# Designing a minibinder for gamma-crystallin N

Target, gamma-crystallin N: MSQYSGKIIFYEGKCFTGRKLEVFGDCDNFQDKGFMNRVNSIRVETGAWICYDHPDFKGQQYILERGEYPDFHRWNGHNDHMGSCKPVRMHGERYRLELFEGCNFTGQCMEFCEDCPFLQGRGWNKNCVNACKVYGDGAWVLYEEPNYRGRMYIVERGDYRSFNDWQSQSANIQSVRRVVNYF

Starting binder: MSEFDEIMREFEESPALQADPRLRRLVRRFLIEAAQDEGGLTRAERIRAMRHALRDARDLARRRLAQ

Structure prediction before any mutation:
């Protein structure tokens, strides 16, 4: 898979100190690269990245976009655990997301082409989302809390018939935003 | 006066939101919580999101009044 790549650098210490690990594509286990310690800062040079706190793209997800993250609060994390990562699959900047109240694309539906910091402010009847469809070229971040807070899940072009399809254990989504990628 | 105080004033003074008590309560809670939140977002990013949410809510309230 050579279409999705970039450069992300993980650092053991805060403020880009200590040992580092440079990653250019999918990395399913940081420990296989000899990087067994914790991650306390990150530099993203190119691409947008999904980082996971466990190996094999499991556990809590974090979106890392071009820039510098001198500590884990900057990626909305609560600890320094990180075990795998992969580039976000994006094809351009045309963004379109449909959210659905019910599984298998049933119930209330709402379309988004721009960020929304508060779904209920747009008239979303409940704070739950059980399915979504991602169209166009861009990827999206779904957040469990308003204002792009709480646990997050990255969704790419395709159909997600239930919240399990984006690796969540709940339907609680209250804000959504577009993934930014400076290719 | 802070940007947060300015946003709350705009919220309190909105005639459309005053006419929609349920939406007004939801928006007020959002704005108060966003103003107190110190997560990974910068101050500028938080203010931008708060203004965006207020705009969306005022637009919705206005559309409901026009019906």
């Amino acid at each position: 898979m050579s279409q999705y790549s970039g450069k992300i650098i993980f650092y053991e210490g805060k403020c880009f100190t200590g040992r580092k690990l440079e990653v250019f594509g999918d990395c399913d286990n940081f420990q296989d690269k000899g990087f067994m310690n914790r991650v306390n800062s990150i530099r993203v040079e190119t691409g947008a990245w999904i980082c996971y706190d466990h190996p094999d793209f499991k556990g809590q997800q974090y979106i890392l976009e071009r820039g510098e993250y001198p500590d884990f609060h900057r990626w909305n994390g609560h600890n320094d655990h990180m075990g795998s990562c992969k580039p976000v699959r994006m094809h351009g900047e045309r963004y379109r997301l449909e959210l659905f109240e019910g599984c298998n694309f049933t119930g209330q539906c709402m379309e988004f082409c721009e960020d929304c910091p508060f779904l209920q402010g747009r008239g979303w009847n409940k704070n739950c989302v059980n399915a979504c469809k991602v169209y166009g070229d861009g990827a999206w971040v779904l957040y469990e809390e308003p204002n792009y807070r709480g646990r997050m899940y990255i969704v790419e072009r395709g159909d997600y018939r239930s919240f399990n399809d984006w690796q969540s254990q709940s339907a609680n989504i209250q804000s959504v935003r577009r993934v930014v990628n400076y290719f | 006066m802070s940007e947060f105080d300015e946003i709350m004033r705009e919220f309190e003074e909105s005639p459309a939101l005053q006419a929609d008590p349920r939406l007004r309560r939801l928006v007020r809670r959002f704005l108060i919580e966003a103003a107190q939140d110190e997560g990974g977002l910068t101050r500028a990013e938080r203010i931008r999101a708060m203004r965006h949410a207020l705009r969306d809510a005022r637009d919705l309230a206005r559309r409901r009044l026009a019906q």

All structures and binding effects here are predicted by computation, and none has been measured.

## The binder's loop and helix 3

Problem: Is G39W harmful or helpful to the starting binder, our first parent sequence?

Solution: Very harmful, by prediction. The loop glycine only grazes target R149. Tryptophan lies against target H73 and R149 and hydrogen-bonds to R149 through its backbone, but binder L41 loses target N147. The loop may need glycine's flexibility.

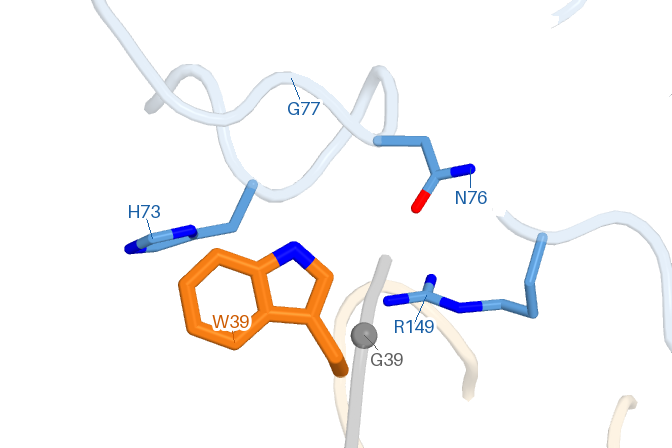
G39W near target H73 and R149, with the old side chain gray, the new one orange and target residues blue. Throughout, dashed lines are the polar contacts of just the one model drawn; the text counts only contacts that most of the models share.

Problem: Suppose L26M + L60K were present. Would binding be poorer?

Solution: Yes, far poorer in the model. In the parent sequence, L26 on helix 3 rests against target F118 and Q120, and L60 on helix 4 against target R122. The variant has no reliable placement. Lysine might repel R122, but we cannot separate the two mutations.

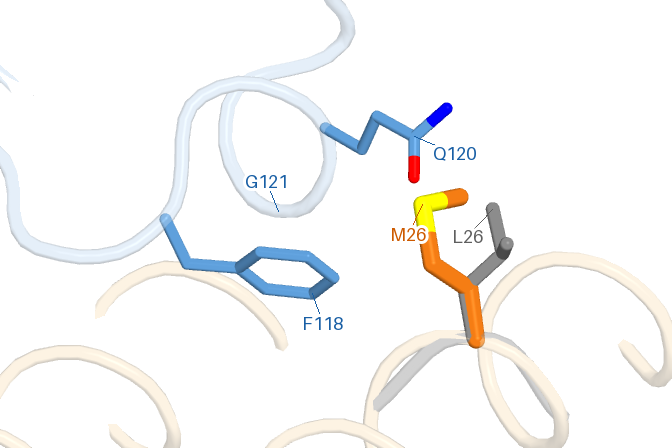
L26M laid onto the parent pose, near target F118, Q120 and G121.

Problem: What does R29S + A34K do to affinity?

Solution: It sharply reduces predicted affinity. These helix 3 residues originally just brush target Q120 and N147, respectively, yet the model cannot dock the variant with confidence. Such light contacts leave the cause unclear.

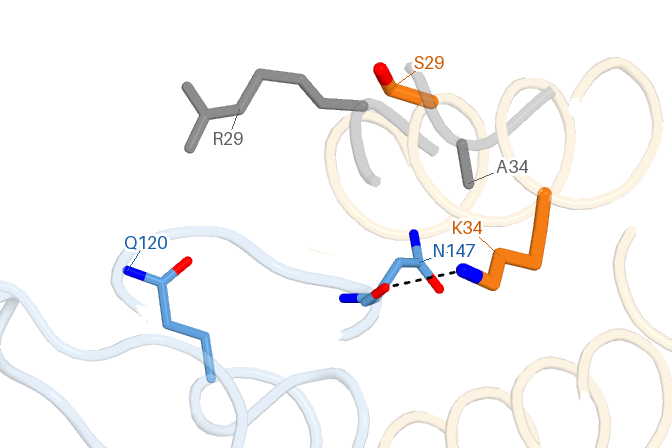
R29S + A34K near target Q120 and N147.

## Around target P117 and F118

Problem: Up, down, or flat: where does H52V send binding?

Solution: Up, as computed. Both side chains meet target P117 from helix 4, but nonpolar valine probably suits the proline ring better. Binder R55 also gains a salt bridge to target E114. H52V joins the parent sequence.

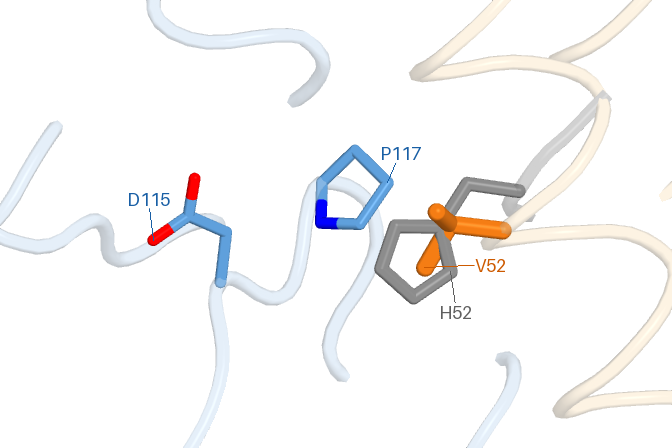
H52V near target D115 and P117.

Problem: Does L26N hurt or help?

Solution: It hurts, the model suggests. Asparagine keeps leucine's contact with target F118, while binder L60 loses target R122. A polar amide is plausibly a poorer match for the aromatic ring.

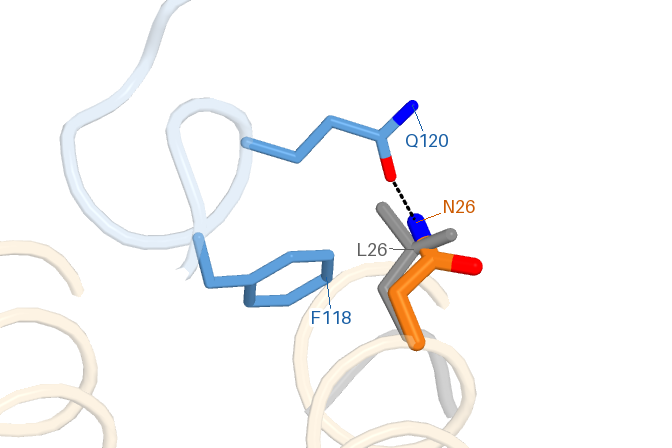
L26N near target F118 and Q120.

Problem: Suppose the binder carried F30R. Would it bind less well?

Solution: Yes, much less well, by prediction. From helix 3, F30 covers target P117, F118, P146 and N147. With arginine the binder adopts another pose, setting R30 against target V180 and the like-charged R94. The aromatic ring probably anchors the original site.

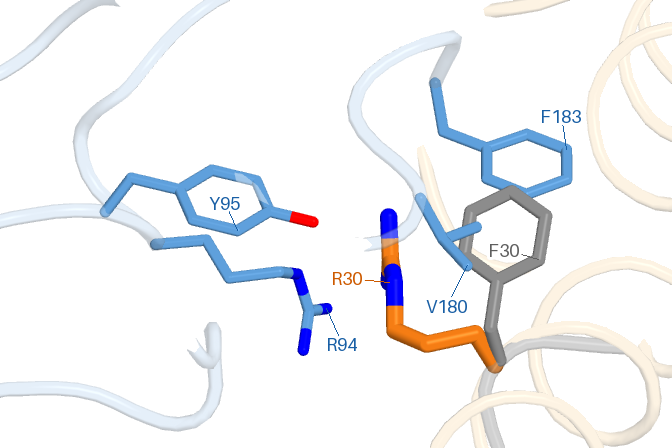
F30R with the old binder laid onto the new pose, near target R94 and V180.

## Target N147 and R149

Problem: A basic question: what does L41Q do to affinity?

Solution: It raises predicted affinity. In the current parent sequence, this loop leucine hardly reaches target N147. Glutamine hydrogen-bonds to both N147 and target R149, so an amide seems to suit this polar edge. L41Q is carried forward.

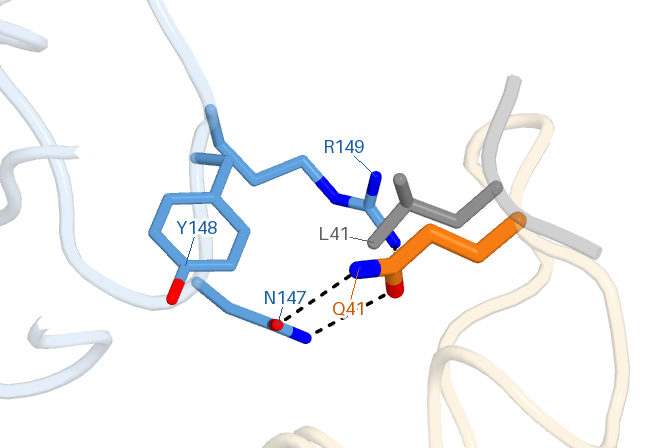
L41Q near target N147, Y148 and R149.

## From target P117 to G121

Problem: With L23T, is binding up, down, or flat?

Solution: Flat, as modelled. L23 on helix 3 skims target Q120 and G121, and threonine makes no lasting contact, although binder L60 picks up target G123. The position appears peripheral, and the parent sequence keeps leucine.

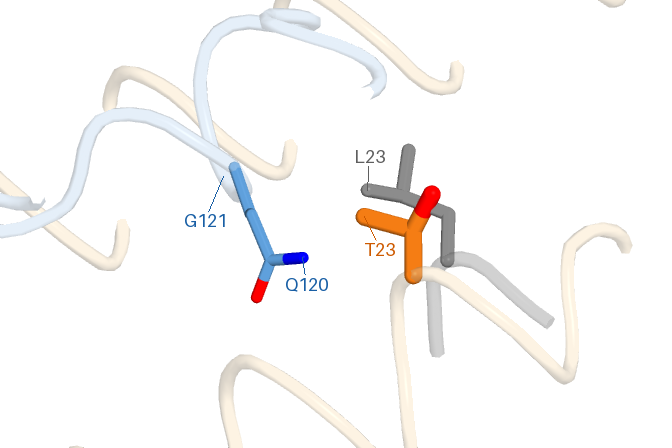
L23T near target Q120 and G121.

Problem: Is A53L a liability or an asset?

Solution: A serious liability, the prediction says. This helix 4 alanine lightly touches target P117 and F118, and leucine leaves no convincing complex. There may be room for only a small side chain.

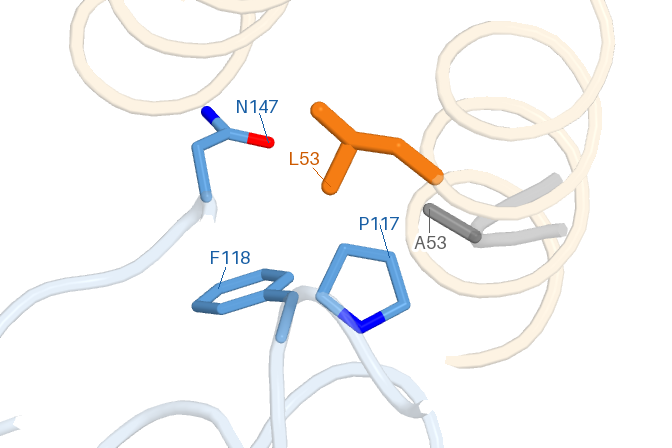
A53L near target P117, F118 and N147.

Problem: Suppose we make L26I. Do we get a poorer binder?

Solution: Yes, a far poorer one is predicted. Leucine's fit against target F118 and Q120 gives way to an uncertain pose. Isoleucine is just as nonpolar but branches closer to the backbone, so shape or helix preference probably matters here.

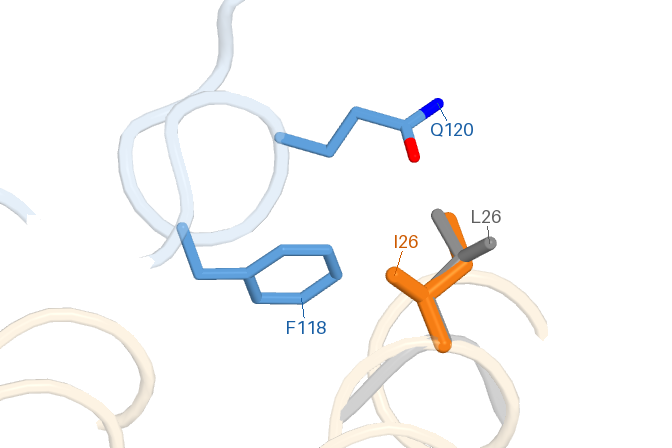
L26I laid onto the parent pose, near target F118 and Q120.

## Helix 4 and the loop

Problem: What happens to affinity with D5E + A49I?

Solution: It is predicted to rise. Position 5 on helix 1 has no steady target contact either way. On helix 4, A49 meets target P117, while isoleucine also reaches target Y148. Binder D37 gains a hydrogen bond to target N147, and binder Q41 loses its bond to target R149. Added nonpolar packing is a plausible explanation, though neither mutation is tested alone. Both enter the parent sequence.

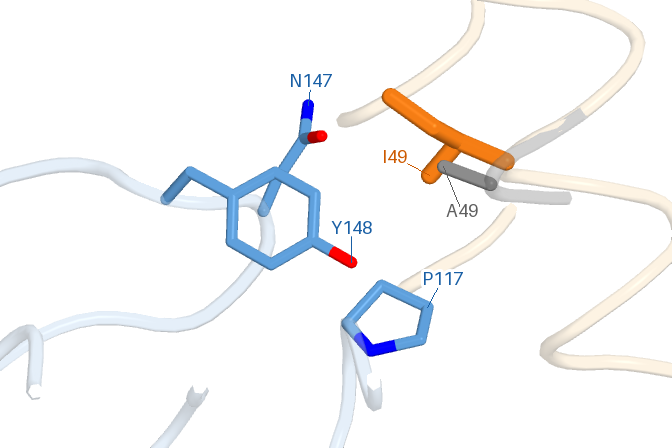
A49I near target P117, N147 and Y148.

Problem: Up, down, or flat for D37E + I49W?

Solution: Down, by computation. In the loop, D37 hydrogen-bonds to target N147 and forms a salt bridge with target R149, whereas glutamate holds neither. Tryptophan keeps isoleucine's partners and adds N147, but binder L26, Q41 and L60 all lose contacts, and binder E38 nears the like-charged target E145. New backbone hydrogen bonds to R149 apparently fail to compensate. Either mutation could be responsible.

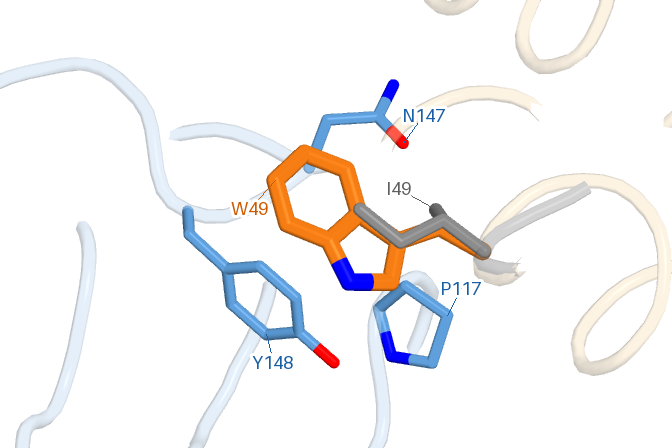
I49W near target P117, N147 and Y148.

Problem: Is A57Q harmful or helpful?

Solution: Strongly harmful, in the model. This helix 4 alanine just touches target G121, and with glutamine the binder finds no dependable pose. The longer side chain may crowd the target's backbone.

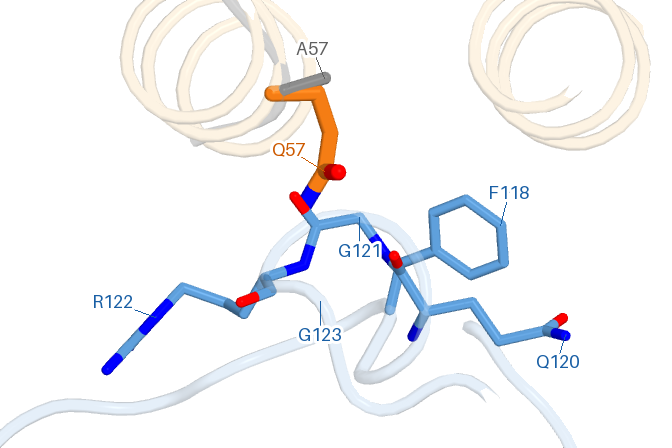
A57Q laid onto the parent pose, near target Q120, G121 and R122.

Problem: Suppose I49K were present. Would binding suffer?

Solution: Yes, badly, by prediction. Isoleucine nestles against target P117 and Y148, while the lysine variant cannot be placed reliably. Burying a charge between those rings is probably costly.

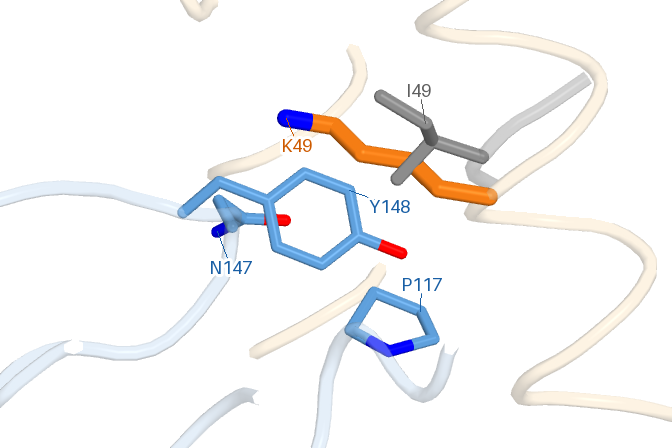
I49K near target P117, N147 and Y148.

Problem: And what does I49Y do to affinity?

Solution: It lowers computed affinity. Tyrosine keeps target Y148 but trades P117 for N147. Binder E33 and A34 gain backbone hydrogen bonds to target R149, while binder D37 loses both its hydrogen bond and its salt bridge. As perhaps with tryptophan, a bulky ring seems to disturb the neighboring loop.

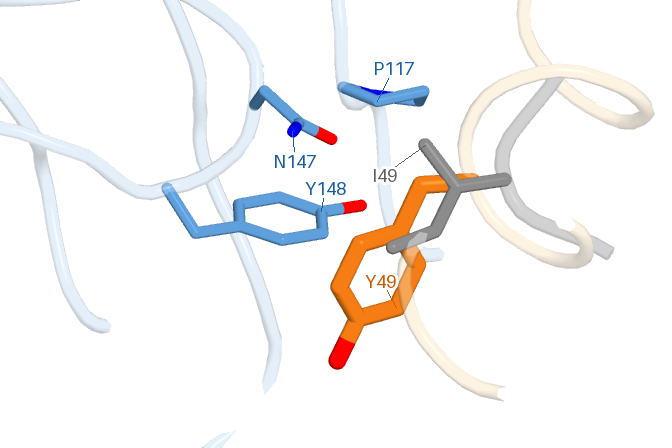
I49Y near target P117, N147 and Y148.

## The face of helix 3

Problem: Does L26E + F30Y move binding up, down, or neither?

Solution: Down, the model indicates. Glutamate only grazes target F118 and Q120, where leucine sits snugly. Tyrosine gives up phenylalanine's contact with target P117 and adds a hydrogen bond to target N147. Again, backbone bonds to target R149 appear while binder D37 loses its partners. Weaker nonpolar packing may be the cost, but the blame cannot be divided.

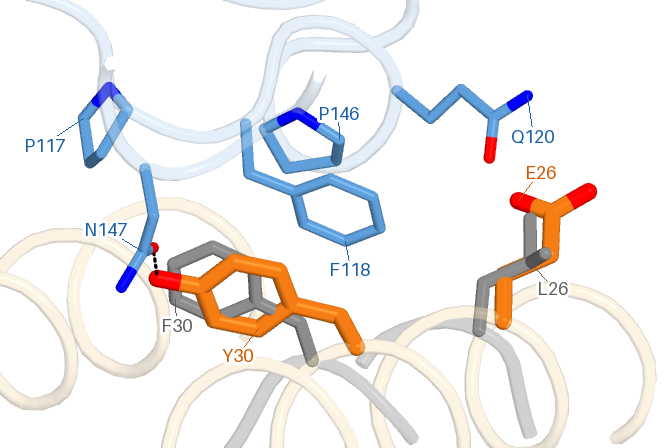
L26E + F30Y near target P117, F118, Q120, P146 and N147.

Problem: Does A34N help or harm?

Solution: It harms predicted binding. Alanine scarcely meets target N147, while asparagine hydrogen-bonds to it. Binder Q41 and I49 gain contacts too, but binder D37 loses its bond to N147. The contacts alone do not explain the decline, though this and the round containing A34K are consistent with a preference for a small residue.

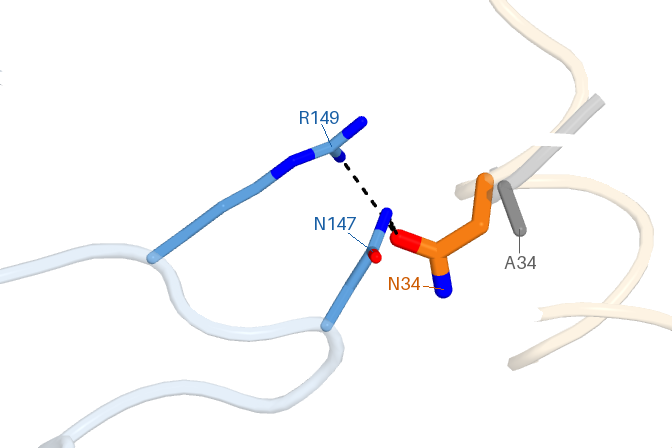
A34N near target N147 and R149.

## What the target wants

The best design carries D5E + L41Q + A49I + H52V. It is predicted to bind far better than the starting binder, with a confidently modelled interface.

Final binder: MSEFEEIMREFEESPALQADPRLRRLVRRFLIEAAQDEGGQTRAERIRIMRVALRDARDLARRRLAQ

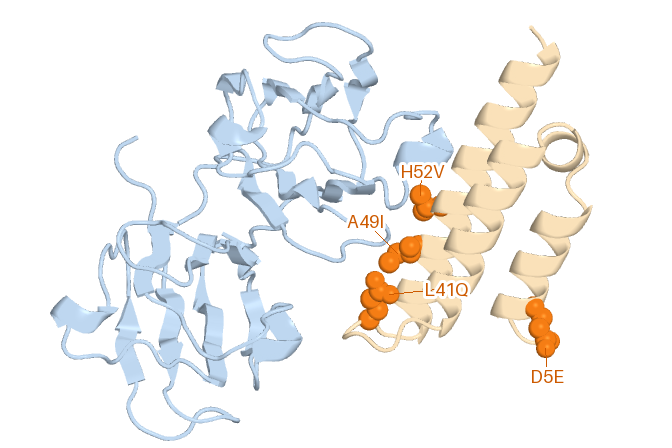
The final complex, with the target pale blue, the binder pale orange and the changed side chains as orange spheres.

The predictions favor a closely fitted nonpolar center: binder F30 over target P117, F118, P146 and N147, leucine specifically at 26 against F118 and Q120, and medium-sized aliphatic side chains, V52 and I49, on P117, with I49 also reaching Y148. At one edge they favor polar partners, with binder D37 engaging target N147 and R149 and binder Q41 hydrogen-bonding to N147. At the other, binder D56 and L60 rest against target R122.

They favor keeping binder positions 34, 39, 53 and 57 small, and avoiding positive charge at 30 and 49 or bulky rings at 49. Extra contacts are no guarantee of better predicted binding, especially when they come at the expense of D37's.